Nanobody variants against a HicA family toxin

This site on an addiction module toxin of the HicA family, from Micromonosporaceae, posed a mixed chemical problem. A helix bearing basic side chains lay beside a strand with exposed hydrophobic residues and polar backbone groups. A binder had to cover the nonpolar surface without leaving buried charges or backbone groups unpaired.

Target sequence: MRRTDLIKKIHHAAVRAGTTFVLVREGGSHSIFRCGGQCIVVPRHREISEMTARGIMRDLDAVLGKDWWK

Starting nanobody (VHH), 118 residues: EVQLVESGGGLVQPGRSLTLSCAASGFLSESEQIGWYRQAPGKQRELVAAIQSGATYYADSVKGRFTISRDNAKNSIYLQMNSLRPEDTALYYCARLRFTGDDVRLVWGQGTQVTVSS

Structure prediction before any mutation:
């Protein structure tokens, strides 16, 4: 999954949910984001593995709604 | 491209207040995420406060002391900083989150220095 597609998908869902999706800081190999009260770590690779992307999206179920990414 | 210019930094004593301003050179949509970041010496740049469509975010270290606000008529974003502490000493940046082509990145202003010292 492209990194930009994952980030756009989360951003769009956050807008619909009426919560913030903010970039907290950039590290050398990861970006630290916060969506509502949930902290998430996104790799800075152009392509993100399917397993990593699914884990990130599942972690956001509590904030964005169960299975929001489906 | 919209440019961001920060102002309002300075040297102040602990317990005092400052207001930082961020002037945008062009239109900023309400849905656009704008935030204040700071970088202390030897540390990474970190988010302090953000605003998007009326929703606000504050880092735990500044909650109750700092307030972000937006004036659409002046195309400006403000950070009111109250009860300043020495650990608030940093270079403060205004930034917006841009989605461009195959990338997502912060677009920064030049920064304004805040020094809190007795």
């Amino acid at each position: 999954m492209r990194r930009t597609d994952l980030i756009k998908k989360i951003h769009h869902a956050a807008v619909r949910a009426g919560t913030t999706f903010v970039l907290v800081r950039e590290g050398g190999s990861h970006s630290i984001f916060r969506c509502g009260g949930q902290c998430i770590v996104v790799p800075r690779h152009r392509e993100i593995s399917e397993m990593t992307a699914r884990g990130i999206m599942r972690d956001l179920d509590a904030v964005l709604g169960k299975d929001w990414w489906k | 491209e919209v440019q961001l210019v920060e102002s309002g930094g300075g040297l102040v004593q602990p317990g005092r207040s400052l207001t930082l301003s961020c002037a945008a050179s062009g239109f900023l949509s309400e849905s656009e995420q704008i935030g204040w970041y700071r970088q202390a010496p030897g540390k990474q740049r970190e988010l302090v406060a953000a605003i998007q469509s009326g929703a606000t975010y504050y880092a735990d270290s500044v909650k109750g002391r700092f307030t972000i606000s937006r004036d659409n008529a002046k195309n400006s974003i403000y950070l009111q900083m109250n009860s300043l502490r020495p650990e608030d000493t940093a270079l403060y940046y205004c930034a917006r989150l841009r989605f461009t082509g195959d990338d997502v990145r912060l677009v920064w202003g030049q920064g304004t220095q805040v020094t809190v010292s007795s």

All structures and binding outcomes described here were computed, not measured. Residues were numbered sequentially along each chain, not by an antibody scheme. Each step mutated the parent, meaning the best nanobody up to that point.

1. The predicted effect of F99I on binding was favorable. In CDR3, F99 had rested against I7, K8 and H11 of the target helix. The smaller isoleucine kept the contacts with K8 and H11, and the backbone of binder G101 gained a hydrogen bond to target T4. A compact hydrophobic side chain may have let the loop settle more closely against the helix. This variant became the parent.

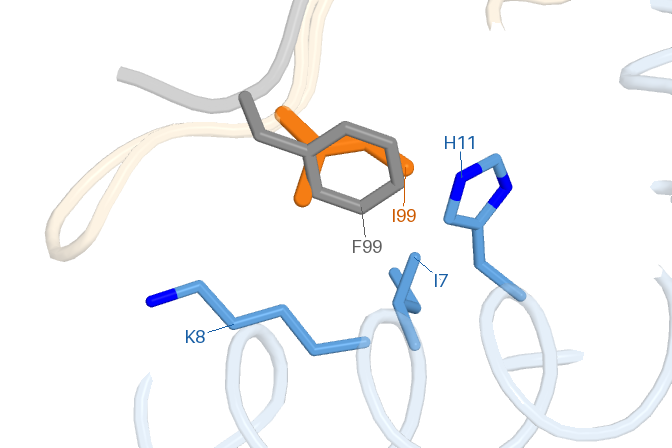
F99I beside target I7, K8 and H11, with the old side chain in gray, the new one in orange and target residues in blue. Only one of the repeated predictions is pictured each time, with dashes for its possible hydrogen bonds; the text counts only contacts that most of the models share.

2. Versus the parent, the S53M and L106Y variant was predicted to bind about equally well. In CDR2, S53 had grazed target V15, whereas methionine found no lasting partner. In CDR3, Y106 kept the leucine's packing against target L23 and added a hydrogen bond to its backbone. Other contacts shifted both ways: binder Y37 gained packing on L23, for example, while binder Q33 lost its hydrogen bond there and binder L97 its packing. Gains and losses may have cancelled, and neither mutation was kept.

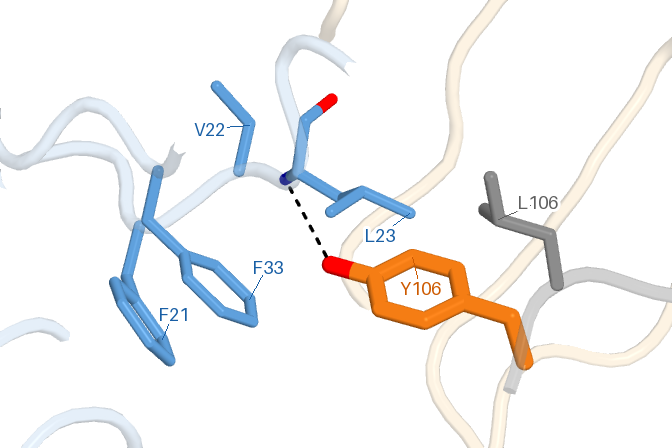
L106Y with target F21, V22, L23 and F33.

3. Carrying Y57H, the binder was impaired in predicted binding relative to the parent. Y57 in CDR2 had lain against target V22 and R34. Histidine retained both and reached target T20, while binder A50 gained contact with V22. The added contacts did not account for the decline, though the smaller, more polar ring may have covered this surface less effectively. Tyrosine stayed.

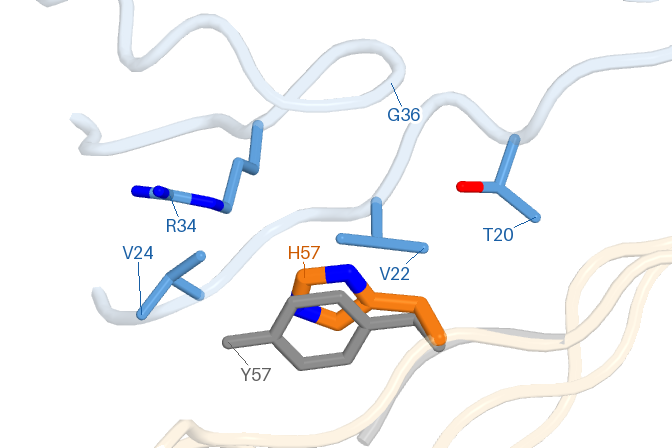
Y57H with target T20, V22, V24 and R34.

4. The D103I variant's computed affinity fell below that of the parent. Both aspartate and isoleucine at this CDR3 position only brushed target T4, so direct contacts offered no explanation. The mutation was dropped.

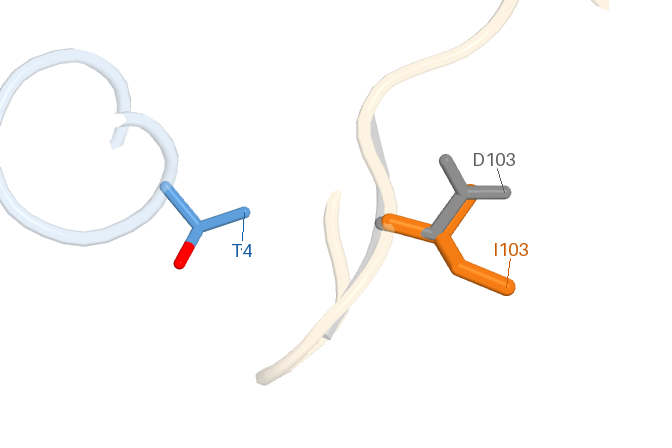
D103I with target T4.

5. With G101Q, predicted binding held roughly steady. The backbone at this CDR3 position kept its hydrogen bond to target T4 and added one to target R2. The loop apparently had room for a side chain here, but a neutral amide and the extra backbone bond brought no clear benefit. The parent was unchanged.

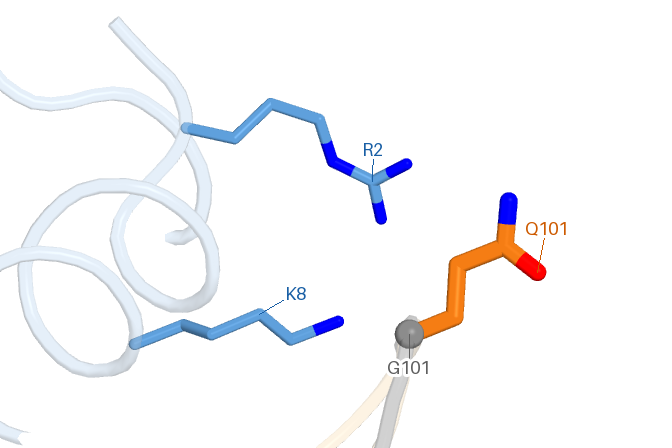
G101Q with target R2 and K8.

6. The modelled effect of D103Q and V104T together on binding was strongly detrimental. In the parent's CDR3, D103 had made only glancing contact with target T4, while V104 sat against target T4 and I7. The variant could not be placed reliably on the target, so its contacts were unknown. Threonine replaces a methyl group of valine with a hydroxyl, which might have suited I7 poorly, but the two mutations were not separated. Both were discarded.

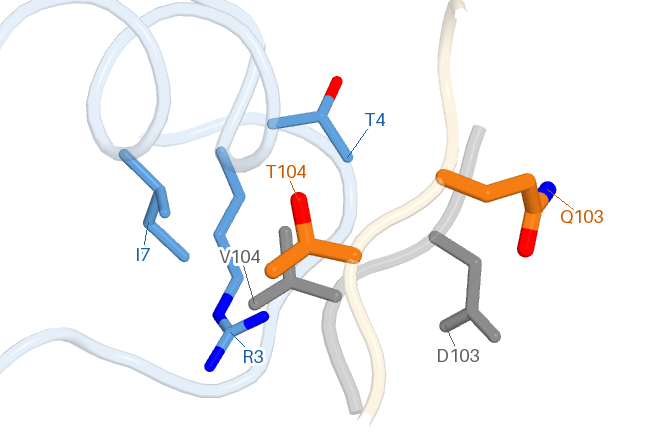
V104T and D103Q with target R3, T4 and I7.

7. Versus the parent, the A55S and T100Q variant was predicted to bind worse. Position 55 in CDR2 traded packing on target T19 for a hydrogen bond to the backbone of target G18. In CDR3, T100 had lightly touched target T4 and K8, whereas glutamine held no stable contact. Either mutation could have been responsible, and neither was carried forward.

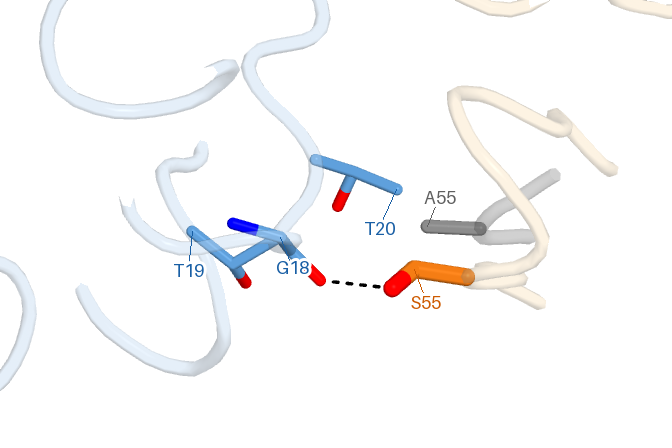
A55S with target G18, T19 and T20.

8. Carrying A50W and I99K, the binder was severely impaired in predicted binding. A50 in CDR2 had just reached target V22, and I99 had rested on target K8 and H11. No dependable binding geometry emerged for the variant. Tryptophan may have been too bulky beside the strand, and lysine may have been repelled by target K8, but the loss could not be assigned to either. The parent was retained.

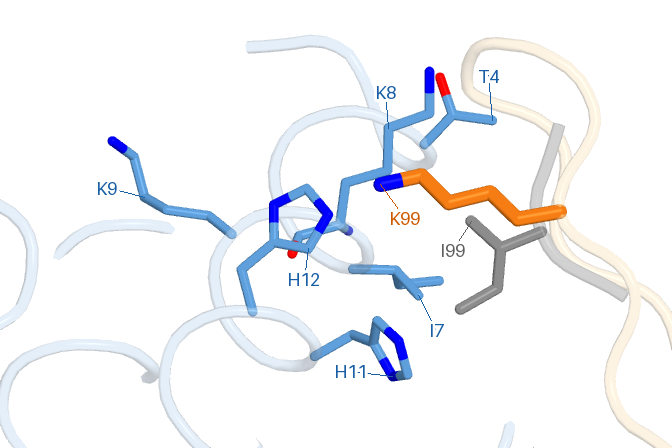
I99K, overlaid on the parent's pose, with target T4, I7, K8, K9, H11 and H12.

9. The Q33F variant's predicted affinity sank far below that of the parent. Q33 in CDR1 had both packed against target V22 and hydrogen-bonded to the backbone of target L23. The variant's position on the target was uncertain. A phenylalanine side chain cannot make that bond, and its rigid ring may also have crowded the strand. Glutamine was kept.

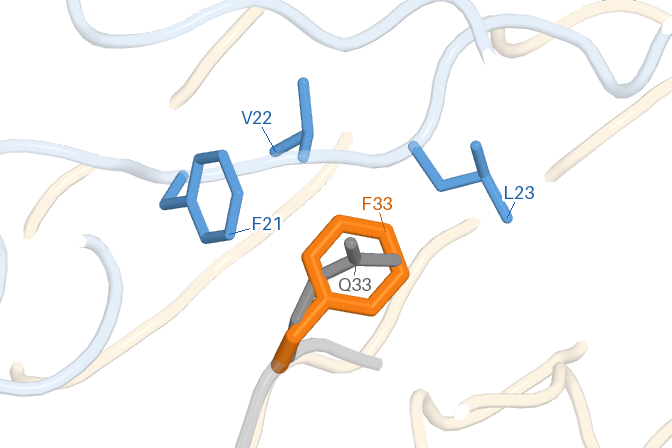
Q33F with target F21, V22 and L23.

10. With T100K, predicted binding weakened. The threonine's faint contacts with target T4 and K8 disappeared, and lysine formed no lasting replacement, although binder A50 gained packing against target V22. Given the glutamine variant in step 7, a short, branched residue may have supported the CDR3 conformation better than a long, flexible one. Positive charge near the basic helix could have added to the cost. The mutation was dropped.

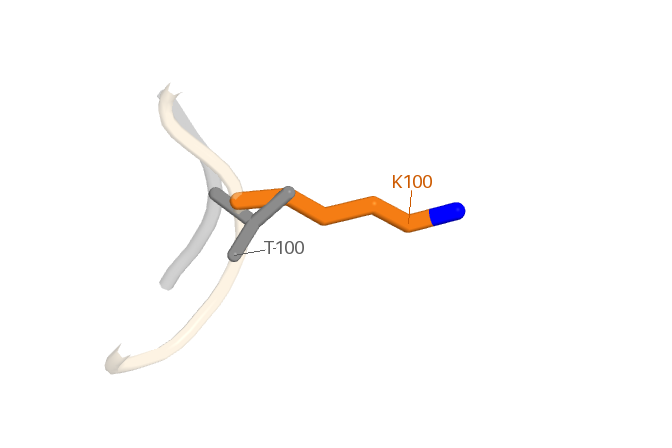
T100K, with no target residue near enough to be drawn.

11. The predicted effect of S31T and G101D together on binding was favorable. In CDR1, S31 had skimmed target H11 and V15, while threonine, with its extra methyl group, packed against V15. In CDR3, D101 kept the backbone hydrogen bond to target T4, added one to target R2 and formed a salt bridge with target K8. Glutamine had made the same backbone bonds in step 5 without a gain, which pointed to the negative charge, the new V15 packing or both. The double mutant became the parent.

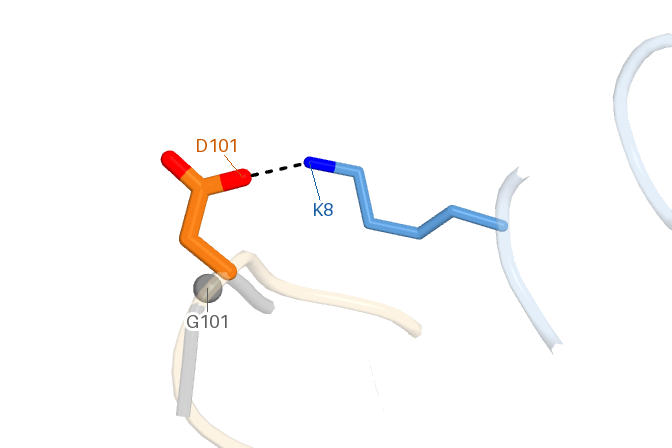
G101D with target K8.

12. Versus the new parent, the Y57F and T100Q variant was expected to bind worse. F57 stayed against target R34 but exchanged target V22 for T20, and Q100 touched target T4 and K8 as lightly as threonine had. Binder A50 gained packing on V22, but binder E46 lost its salt bridge to target R25, and binder L47 its backbone hydrogen bond to target V24. The framework's hold on the strand may have loosened, through either mutation. Neither was kept.

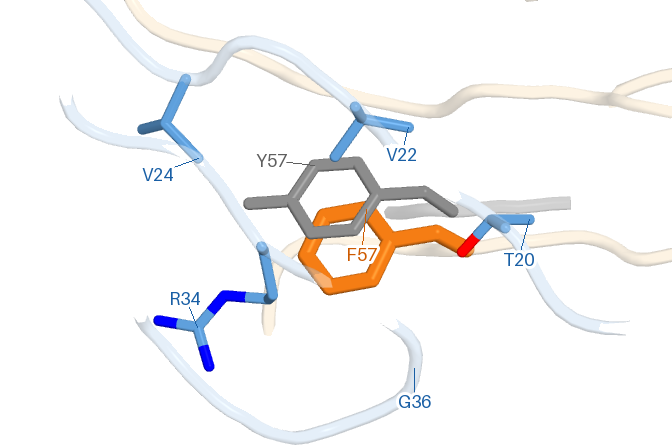
Y57F with target T20, V22, V24 and R34.

13. Carrying Q52F, the binder was essentially unchanged in predicted binding. Q52 in CDR2 had hydrogen-bonded to target H11 and the backbone of target F21. Phenylalanine instead nestled between helix and strand against target H11, A14, V15, T19, T20 and F21, and binder Q44 gained a hydrogen bond to target R25. Broad packing seemed to have roughly repaid the lost polar bonds. The parent kept Q52.

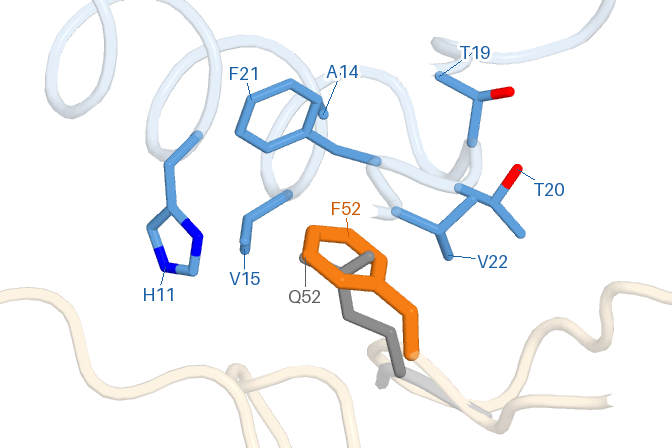
Q52F with target H11, A14, V15, T19, T20 and F21.

14. The A55G variant's computed affinity rose above that of the parent. A55 had been in marginal contact with target G18 and T20, and glycine grazed only T20, so the contacts left the gain unexplained. Glycine can adopt backbone angles that are unfavorable for other residues and may have relaxed the CDR2 turn. This variant became the parent.

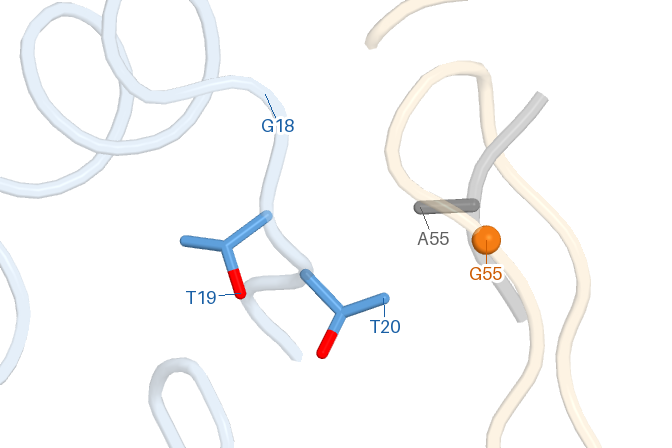
A55G with target G18, T19 and T20.

15. With Q33L, modelled binding weakened. Leucine packed against target F21 as well as V22 but gave up the hydrogen bond to the target L23 backbone. Binder A50, Q52 and I99 gained contacts, while binder E46 lost its packing and salt bridge with target R25, and binder L47 its backbone bond to target V24. Together with step 9, this suggested that nonpolar packing could not replace the glutamine amide beside the strand. The mutation was discarded.

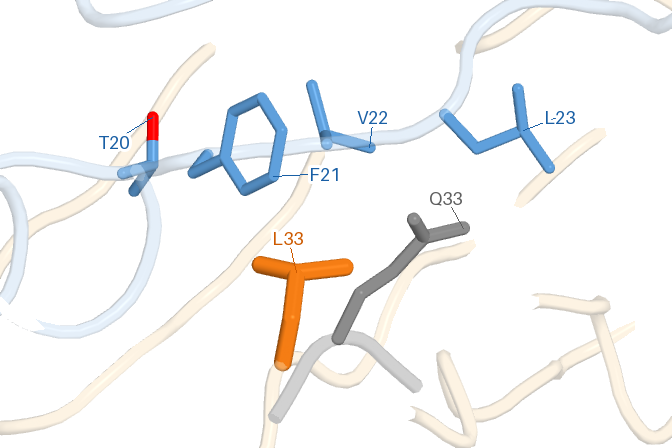
Q33L with target T20, F21, V22 and L23.

16. The predicted effect of D103L on binding was about neutral. Like aspartate, leucine made only passing contact with target T4. Loss of charge alone therefore seemed an unlikely cause of the decline in step 4, where isoleucine's branching close to the backbone may have strained the loop. D103 was retained.

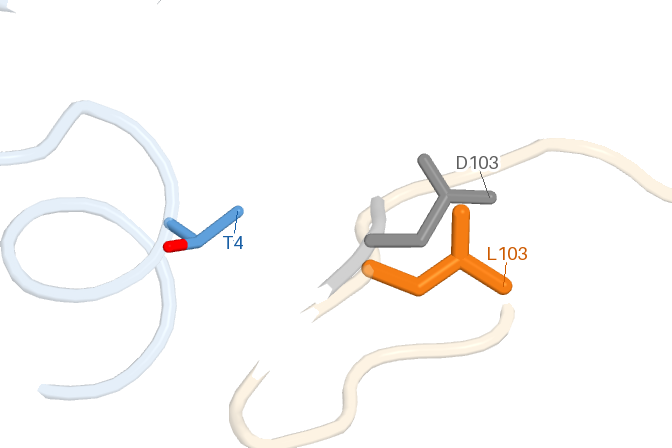
D103L with target T4.

The best design overall came from step 14 and carried S31T, A55G, F99I and G101D. It was predicted to bind far better than the starting nanobody, and its interface was modelled with confidence.

Final sequence: EVQLVESGGGLVQPGRSLTLSCAASGFLSETEQIGWYRQAPGKQRELVAAIQSGGTYYADSVKGRFTISRDNAKNSIYLQMNSLRPEDTALYYCARLRITDDDVRLVWGQGTQVTVSS

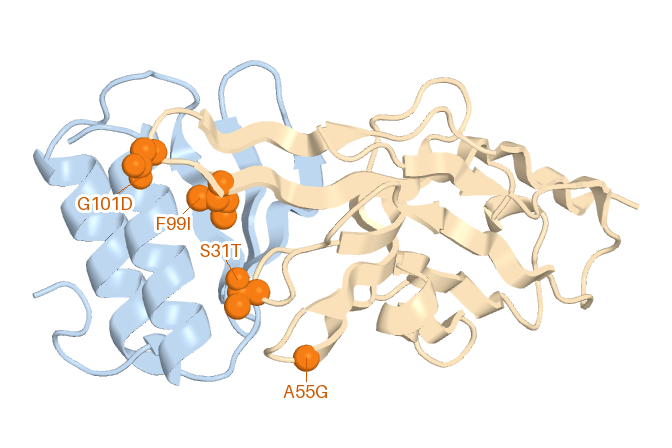
The final complex, with the target in pale blue, the binder in pale orange and side chains that differ from the start as orange spheres.

Along the target strand, the predictions favored backbone hydrogen bonds surrounded by hydrophobic packing. Binder Q33 and Y37 bonded to the backbone of target L23, binder L47 to that of V24, and binder Q52 to that of F21, although phenylalanine was tolerated at 52. Binder L47, Y57, L97 and L106 covered target V22 to V24, and binder E46 paired with target R25.

Along the helix, they favored compact side chains for packing and acidic partners for the basic residues. Binder I99 lay on target K8 and H11, binder V104 on T4 and I7, and binder T31 on V15. Binder D101 and D102 formed salt bridges with target K8 and R2, respectively. At the margins, binder G55 and T100 were preferred despite making little contact.

The predictions disfavored nonpolar replacements for binder Q33, histidine at 57, lysine at 100 and isoleucine at 103. A50W with I99K, and D103Q with V104T, were strongly disfavored as pairs. Added contacts alone did not reliably improve predicted binding, particularly when existing hydrogen bonds to the target strand were lost in exchange.